Nanobody replacements against a Stenotrophomonas DUF6984 domain-containing protein

Target sequence: MSDESRLHDHECRRFLDPEEKGLVTVLIDKAGQLNLPTGWLDRVQVIPLDDGGMGSLRFLPLMKRERRMGRQAAEVCFVDDDGVGVIVTLNLDEDDFPFELDVWKTNFQPLVHGLKVP

Starting nanobody, numbered sequentially along the chain: QVQLVESGGSLVQPGGSLRLSCAASGRTSSINVIGWFRQAPGKEREFVAAISWSSGNTNYADSAKGRFTLSRDNTKNTVYLQMNSLKPDDTAVYYCAALVGDKHGLRAYYFGYWGQGTQVTVSS

The two are predicted to dock like this:
């Protein structure tokens, strides 16, 4: 039994799951020339955004700092299990680090499952 | 150009109801989505609800589901946010916003046109 079992106040924080990692990898490749620290994809934590279940994520910086939306770097599309199109966008902060993964399902409904690699 | 005017913000007691209105004018044919956002002091502006201008499909933040209803009056270019079962945590300035053209997303930075906001206060 470890004292580390105490509850943390960041219960919404989590690492990317395998499908999310695959999708983010595709988006990073499309964006080109991002200077990410070694192993960033496995170390980054995210907070799910309250977007009505479409799956958008805020990327947390590896080192705490103030960040603002900078620019859209890449987007991809996939079709959800209900046949509805989904657009996923990688947005970077003003320092060109991943800021948010924005997920837009065209009928406004929640994803049937999680994100998919197109 | 799109102009948006909110109205209906007020002081209400917990458990009360309010109806907010957003009247759109100008190039309203360019509107893709009307969204409601809110901002409490010291917090980021957060998504509340959105309605597709053409289809009428709606999406709600988890905090709004089951309590808030978004509707549109097609004849008046007006969107209504009916807010029921209000809680102190709902206290904020509520903003109506328009997403125009082919932009996609419910994050505030996608919305190009904003109203001036209407204050909602839920307090004993």
């Amino acid at each position: 039994m470890s004292d580390e079992s105490r509850l943390h106040d960041h219960e919404c924080r989590r690492f990317l799951d395998p499908e999310e990692k695959g999708l983010v990898t595709v988006l990073i490749d499309k964006a080109g020339q991002l200077n990410l620290p070694t192993g960033w994809l496995d170390r980054v934590q995210v907070i799910p955004l309250d977007d009505g279940g479409m799956g958008s994520l805020r990327f947390l910086p590896l080192m705490k700092r103030e960040r603002r939306m900078g620019r859209q770097a890449a987007e991809v599309c996939f079709v959800d299990d209900d046949g509805v199109g989904v657009i996923v966008t990688l947005n970077l902060d003003e320092d060109d680090f991943p800021f948010e993964l924005d997920v837009w399902k065209t009928n406004f409904q929640p994803l049937v499952h999680g994100l998919k690699v197109p | 150009q799109v102009q948006l005017v909110e109205s209906g913000g007020s002081l209400v007691q917990p458990g009360g109801s309010l109806r907010l209105s957003c009247a759109a004018s100008g190039r309203t044919s360019s509107i893709n989505v009307i969204g409601w956002f809110r901002q409490a002091p010291g917090k980021e502006r957060e998504f509340v609800a959105a309605i597709s201008w053409s289809s009428g499909n709606t999406n709600y933040a988890d905090s709004a589901k089951g309590r808030f209803t978004l509707s549109r009056d097609n004849t008046k270019n007006t969107v209504y946010l009916q807010m029921n079962s209000l809680k102190p945590d709902d206290t904020a300035v509520y903003y109506c916003a328009a997403l125009v053209g082919d932009k996609h997303g419910l994050r505030a930075y996608y919305f190009g046109y904003w109203g001036q906001g209407t204050q909602v206060t839920v307090s004993s």

All structures and outcomes here are computational predictions, judged at the interface rather than measured.

The first candidate carries Y109L in CDR3, and is predicted to bind far less readily than the starting design, which remains the reference. Binder Y109 rests against target M69 and E100 and hydrogen-bonds to N91 and E100. With leucine, no reliable complex emerges. Leucine has neither the ring nor the hydroxyl, so a purely aliphatic side chain seems inadequate for this partly polar site.

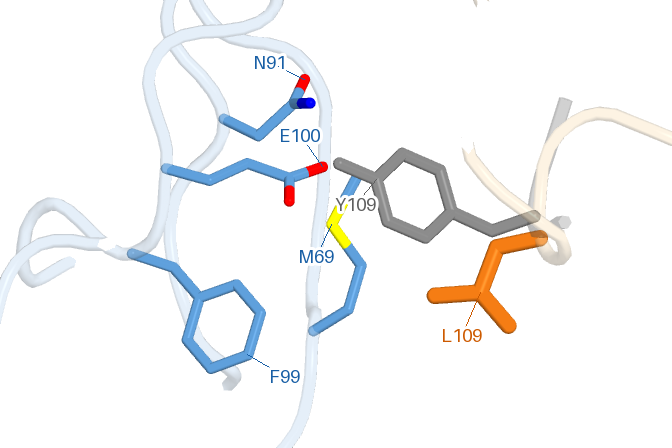
Y109L near target M69, N91, F99 and E100, with the old side chain gray, the new one orange and target residues blue. Each close-up shows one of several predicted models, with close polar atoms joined by dashes; the text counts only contacts that most of the models share.

Looking at V33I in CDR1 together with Y109R, the predicted binding verdict is unfavorable, and neither is kept. Binder V33 lies against target W104 and F108, whereas isoleucine makes no consistent contact. R109 still meets target M69 and forms salt bridges with E100 and D102, but the hydrogen bond from binder Y110 to target N91 disappears. Arginine's charge suits the acidic surroundings, though either replacement could cause the decline.

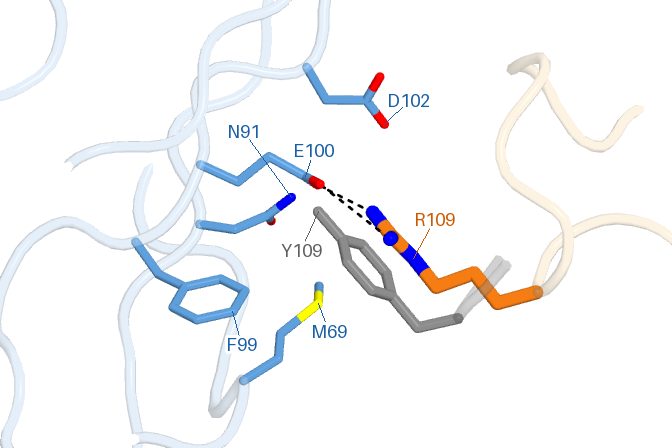
Y109R beside target M69, N91, E100 and D102.

For modelled binding, I51V in CDR2 with Y110G in CDR3 is very harmful, and the reference stands. Binder I51 only grazes target F108, while Y110 hydrogen-bonds to N91 and D102 and leans on D102. The candidate has no dependable placement. Removing the whole tyrosine side chain is the likelier cause, although the replacements are not separated.

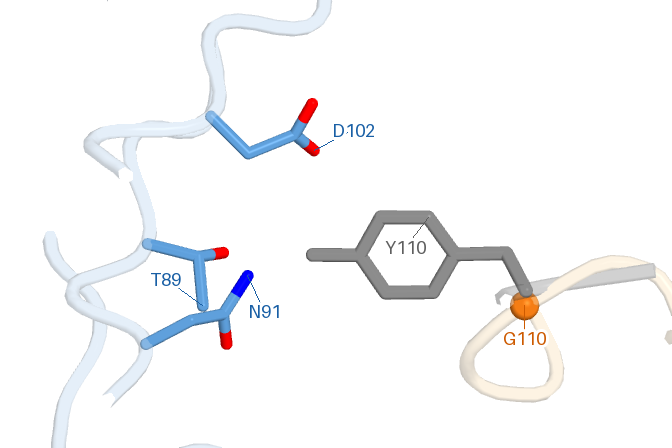
Y110G laid onto the reference pose, with target T89, N91 and D102.

Consider L106I in CDR3, which leaves predicted binding about where it is. Binder L106 sits against target M54 and W104; isoleucine keeps M54 and trades W104 for D51. Binder R107 also stops packing against target E100. The site appears to tolerate a differently branched hydrophobic side chain, but leucine stays.

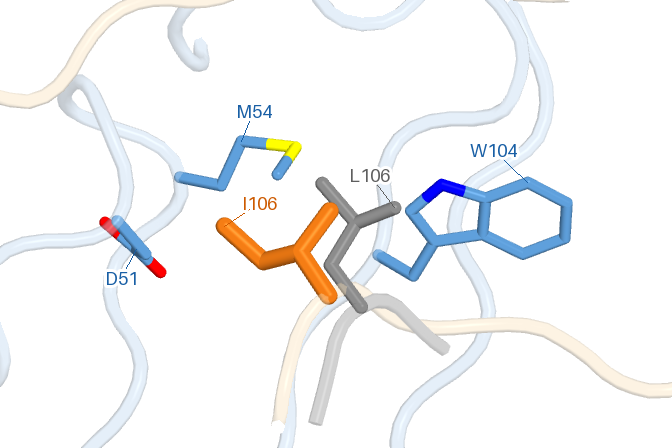
L106I among target D51, M54 and W104.

Combining S52D in CDR2 with L106F renders the binder stickier in the model, and this candidate becomes the reference. Binder D52 lies against target F108, as serine does. F106 keeps target M54 and exchanges W104 for F108, while binder R107 loses its packing on target E100. Contact between aromatic rings could help, but the gain cannot be assigned to either replacement alone.

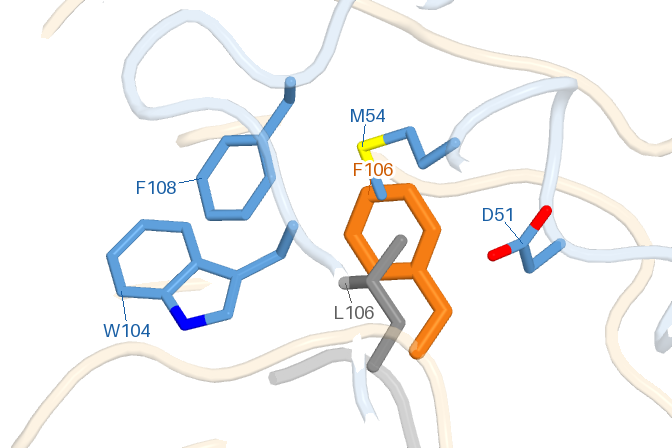
L106F with target D51, M54, W104 and F108.

For T58Y in CDR2 with Y109G, the model expects binding to fall sharply, so both are dropped. In the reference, the backbone of binder T58 hydrogen-bonds to target Q109, and binder Y109 engages target M69, N91 and E100. No credible pose is found for the candidate. Tyrosine could in principle keep a backbone bond, whereas glycine removes every side-chain contact, so suspicion falls on Y109G, consistent with Y109L.

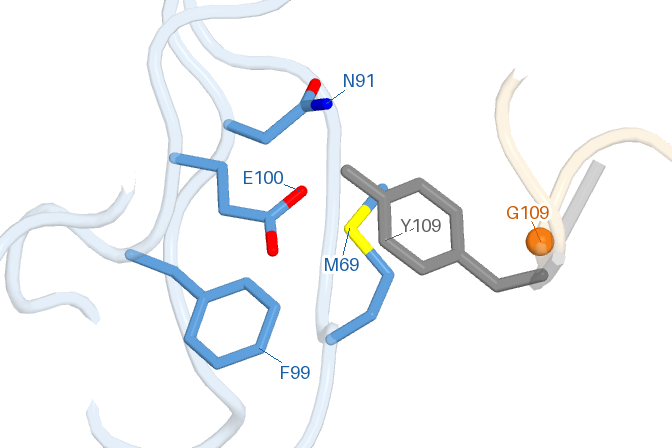
Y109G laid onto the reference pose, near target M69, N91 and E100.

With H104D, G105S, Y109I and Y110K, all in CDR3, the binder is predicted to engage the target far less readily, and the reference is unchanged. Binder H104 only brushes target Q72, D102, W104 and F108, while the backbone of binder G105 hydrogen-bonds to target D102. The candidate cannot be placed with confidence. Losing both tyrosines, and their bonds to target N91, E100 and D102, is a plausible cause, but no replacement is isolated.

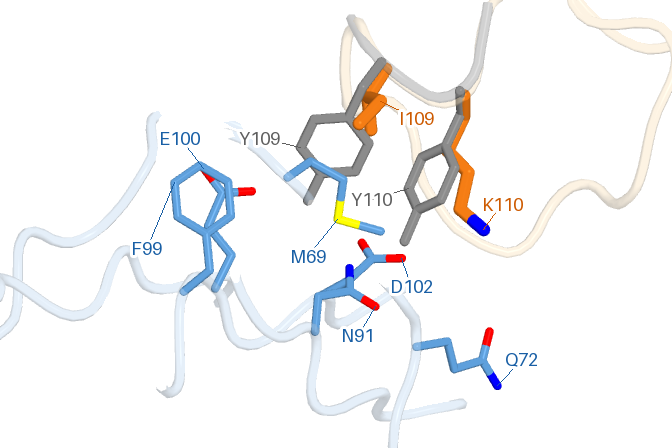
Y109I and Y110K laid onto the reference pose, with target M69, N91, E100 and D102.

Looking at R107P and Y110L in CDR3, the computed binding verdict is strongly unfavorable, and neither goes forward. Binder R107 rests on target L49 and forms a salt bridge with E100, despite the like charge of nearby R58. Proline removes that charge and constrains the loop, while leucine cannot reproduce the hydrogen bonds from binder Y110 to target N91 and D102. Either change might explain why no reliable complex emerges.

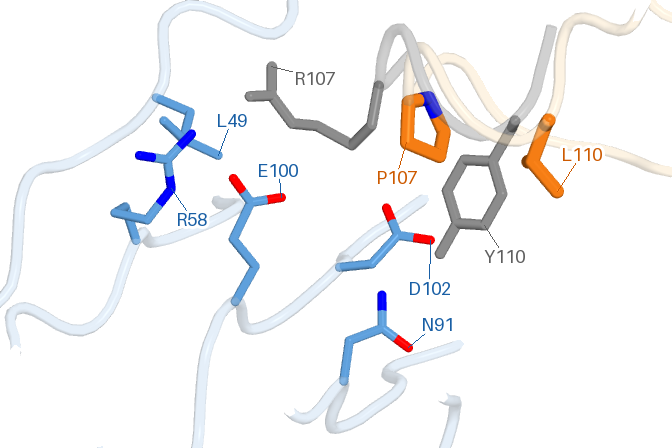
R107P and Y110L laid onto the reference pose, near target L49, R58, N91, E100 and D102.

For predicted binding, D52N is harmful, so aspartate stays. Both side chains lie against target F108. The candidate even adds contacts: binder E44 in the framework forms a salt bridge with target R6, and binder N57 meets target F108. The contacts do not explain the decline, but the comparison favors aspartate over its neutral counterpart.

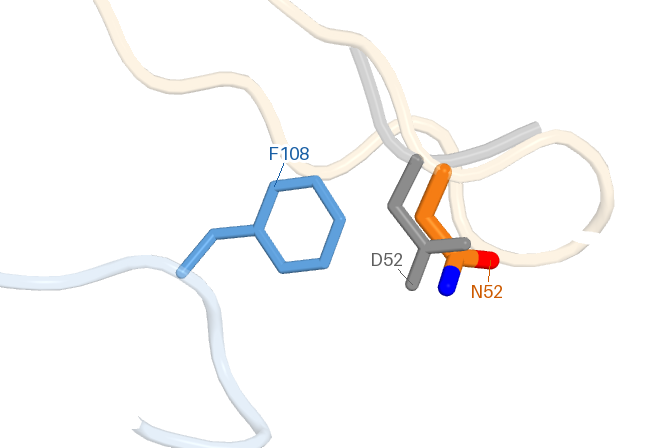
D52N next to target F108.

Consider W53L in CDR2 with V100T, H104F and G105F in CDR3, which together improve predicted binding and become the reference. Binder positions 53 and 100 make no consistent target contact before or after. Binder F104 settles against target W104 and F108, which histidine only brushes. Binder F105 gives up glycine's backbone bond to target D102 but spreads across I87, T89, D102, V103 and W104, all in strands.

Elsewhere, binder N57 gains packing on target N107 and F108, and binder K65 hydrogen-bonds to the backbone of target G52. Covering a largely hydrophobic surface with aromatic rings is the likely benefit, though the credit belongs to the set.

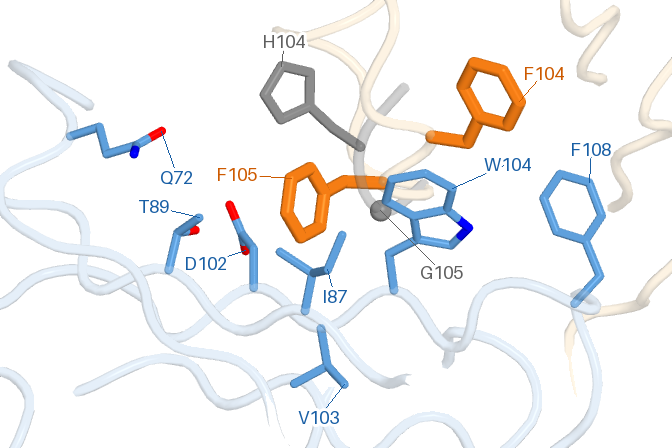
G105F and H104F with target I87, T89, D102, V103, W104 and F108.

N59V in CDR2 renders the binder about as sticky as before in the model, and is not adopted. Binder N59 hydrogen-bonds to the backbone of target G52 and F108 and rests on F108. Valine loses those bonds, keeps the F108 packing and adds target M54. Binder V33, T58 and K65 also lose their links to target F108, Q109 and G52, respectively. New hydrophobic contact may offset the losses.

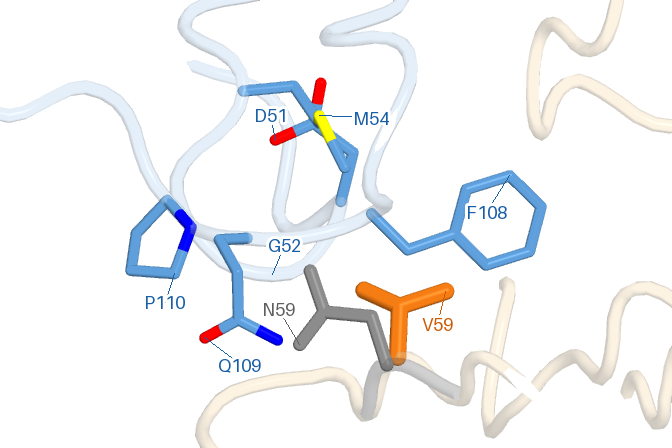
N59V near target G52, M54, F108 and Q109.

For Y110N, the model expects binding to fall, and tyrosine is retained. Asparagine only grazes target D102, losing tyrosine's packing there and its hydrogen bonds to N91 and D102. Binder N59 meanwhile switches a backbone partner from target G52 to D51. Polarity alone seems insufficient at binder position 110, where tyrosine's reach and ring probably matter too.

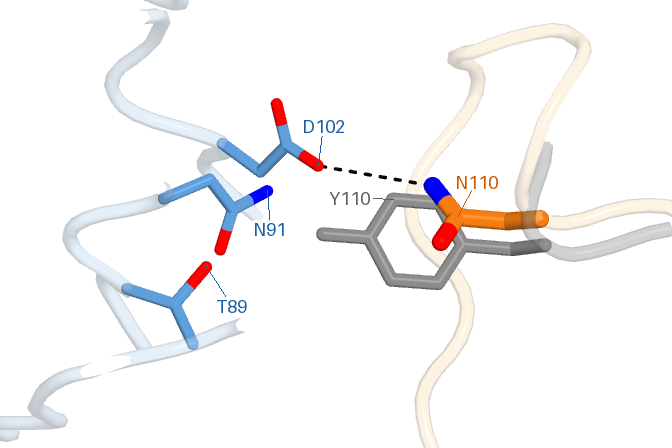
Y110N beside target T89, N91 and D102.

With F106L, the binder is predicted to engage the target more readily, and this candidate becomes the reference. Binder F106 now touches target D51, M54 and F108; leucine keeps M54 and F108. In the binder framework, G42 gains a backbone hydrogen bond to target R6, and D62 packs against target D50. Binder N59 shifts its bond from target G52 to D51.

The smaller side chain may fit better beside the new phenylalanines at binder positions 104 and 105. The earlier gain from S52D with L106F may therefore have come from aspartate, or the preference at 106 may depend on its neighbors.

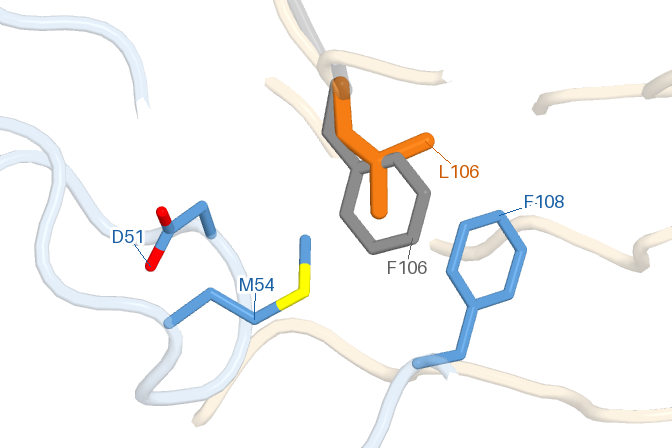
F106L among target D51, M54 and F108.

Looking at N57T, F104V, F105G and Y110D, the predicted binding verdict is strongly unfavorable, and none is kept. In the reference, binder N57 in CDR2 hydrogen-bonds to the backbone of target N107 and lies against N107 and F108. The candidate shortens that side chain, removes the rings covering target I87, W104 and F108, and puts an acid where binder Y110 bonds to acidic target D102. No dependable pose results; lost packing and charge repulsion could both contribute.

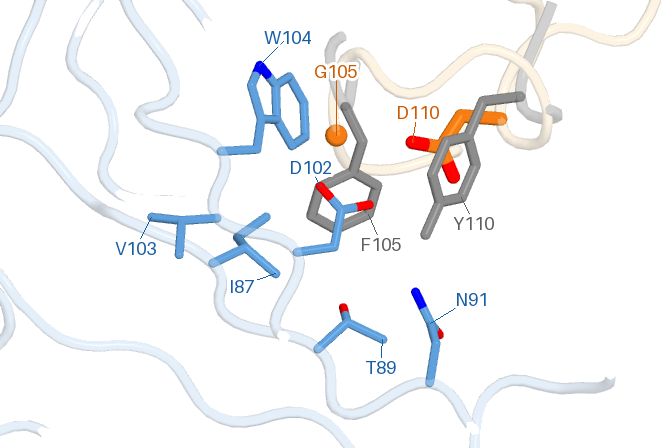
F105G and Y110D laid onto the reference pose, with target I87, T89, N91, D102, V103 and W104.

For modelled binding, I51M is essentially inconsequential, so isoleucine stays. Both side chains only skim target F108, suggesting that this CDR2 position contributes little directly.

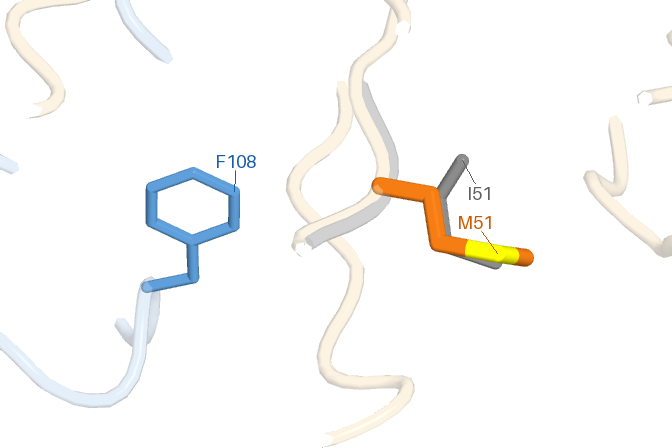
I51M near target F108.

The best design overall is the F106L candidate, with a confidently modelled interface and far better predicted binding than the start. It carries S52D, W53L, V100T, H104F and G105F, with position 106 back at its original leucine.

Final sequence: QVQLVESGGSLVQPGGSLRLSCAASGRTSSINVIGWFRQAPGKEREFVAAIDLSSGNTNYADSAKGRFTLSRDNTKNTVYLQMNSLKPDDTAVYYCAALTGDKFFLRAYYFGYWGQGTQVTVSS

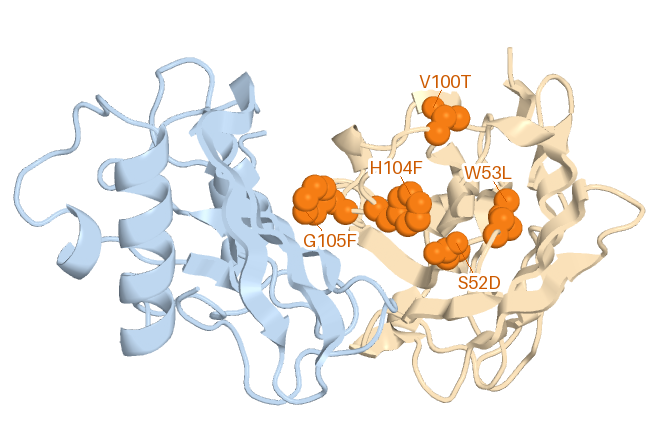
The whole final complex, with the target pale blue, the binder pale orange and side chains that differ from the start as orange spheres.

The predictions favor hydrophobic cover for target I87, W104, F108 and M54. Phenylalanines at binder positions 104 and 105 supply much of it, although they are only tested alongside other replacements. Beside them, leucine is preferred to phenylalanine at 106. Around target F108, binder position 52 favors aspartate over asparagine, while 59 tolerates valine and 51 tolerates methionine.

At the polar part of the site, the predictions favor tyrosines at binder positions 109 and 110. Y110 bonds to target N91 and D102, and Y109 keeps its packing on target M69, though its initial hydrogen bonds are absent from the final model. Binder R107, K103 and E44 form salt bridges with target E100, E75 and R58, respectively, but none is tested alone. The clearest thing to avoid is giving up either tyrosine: every candidate that does so, whether for a small, aliphatic, polar or charged residue, is predicted to bind worse.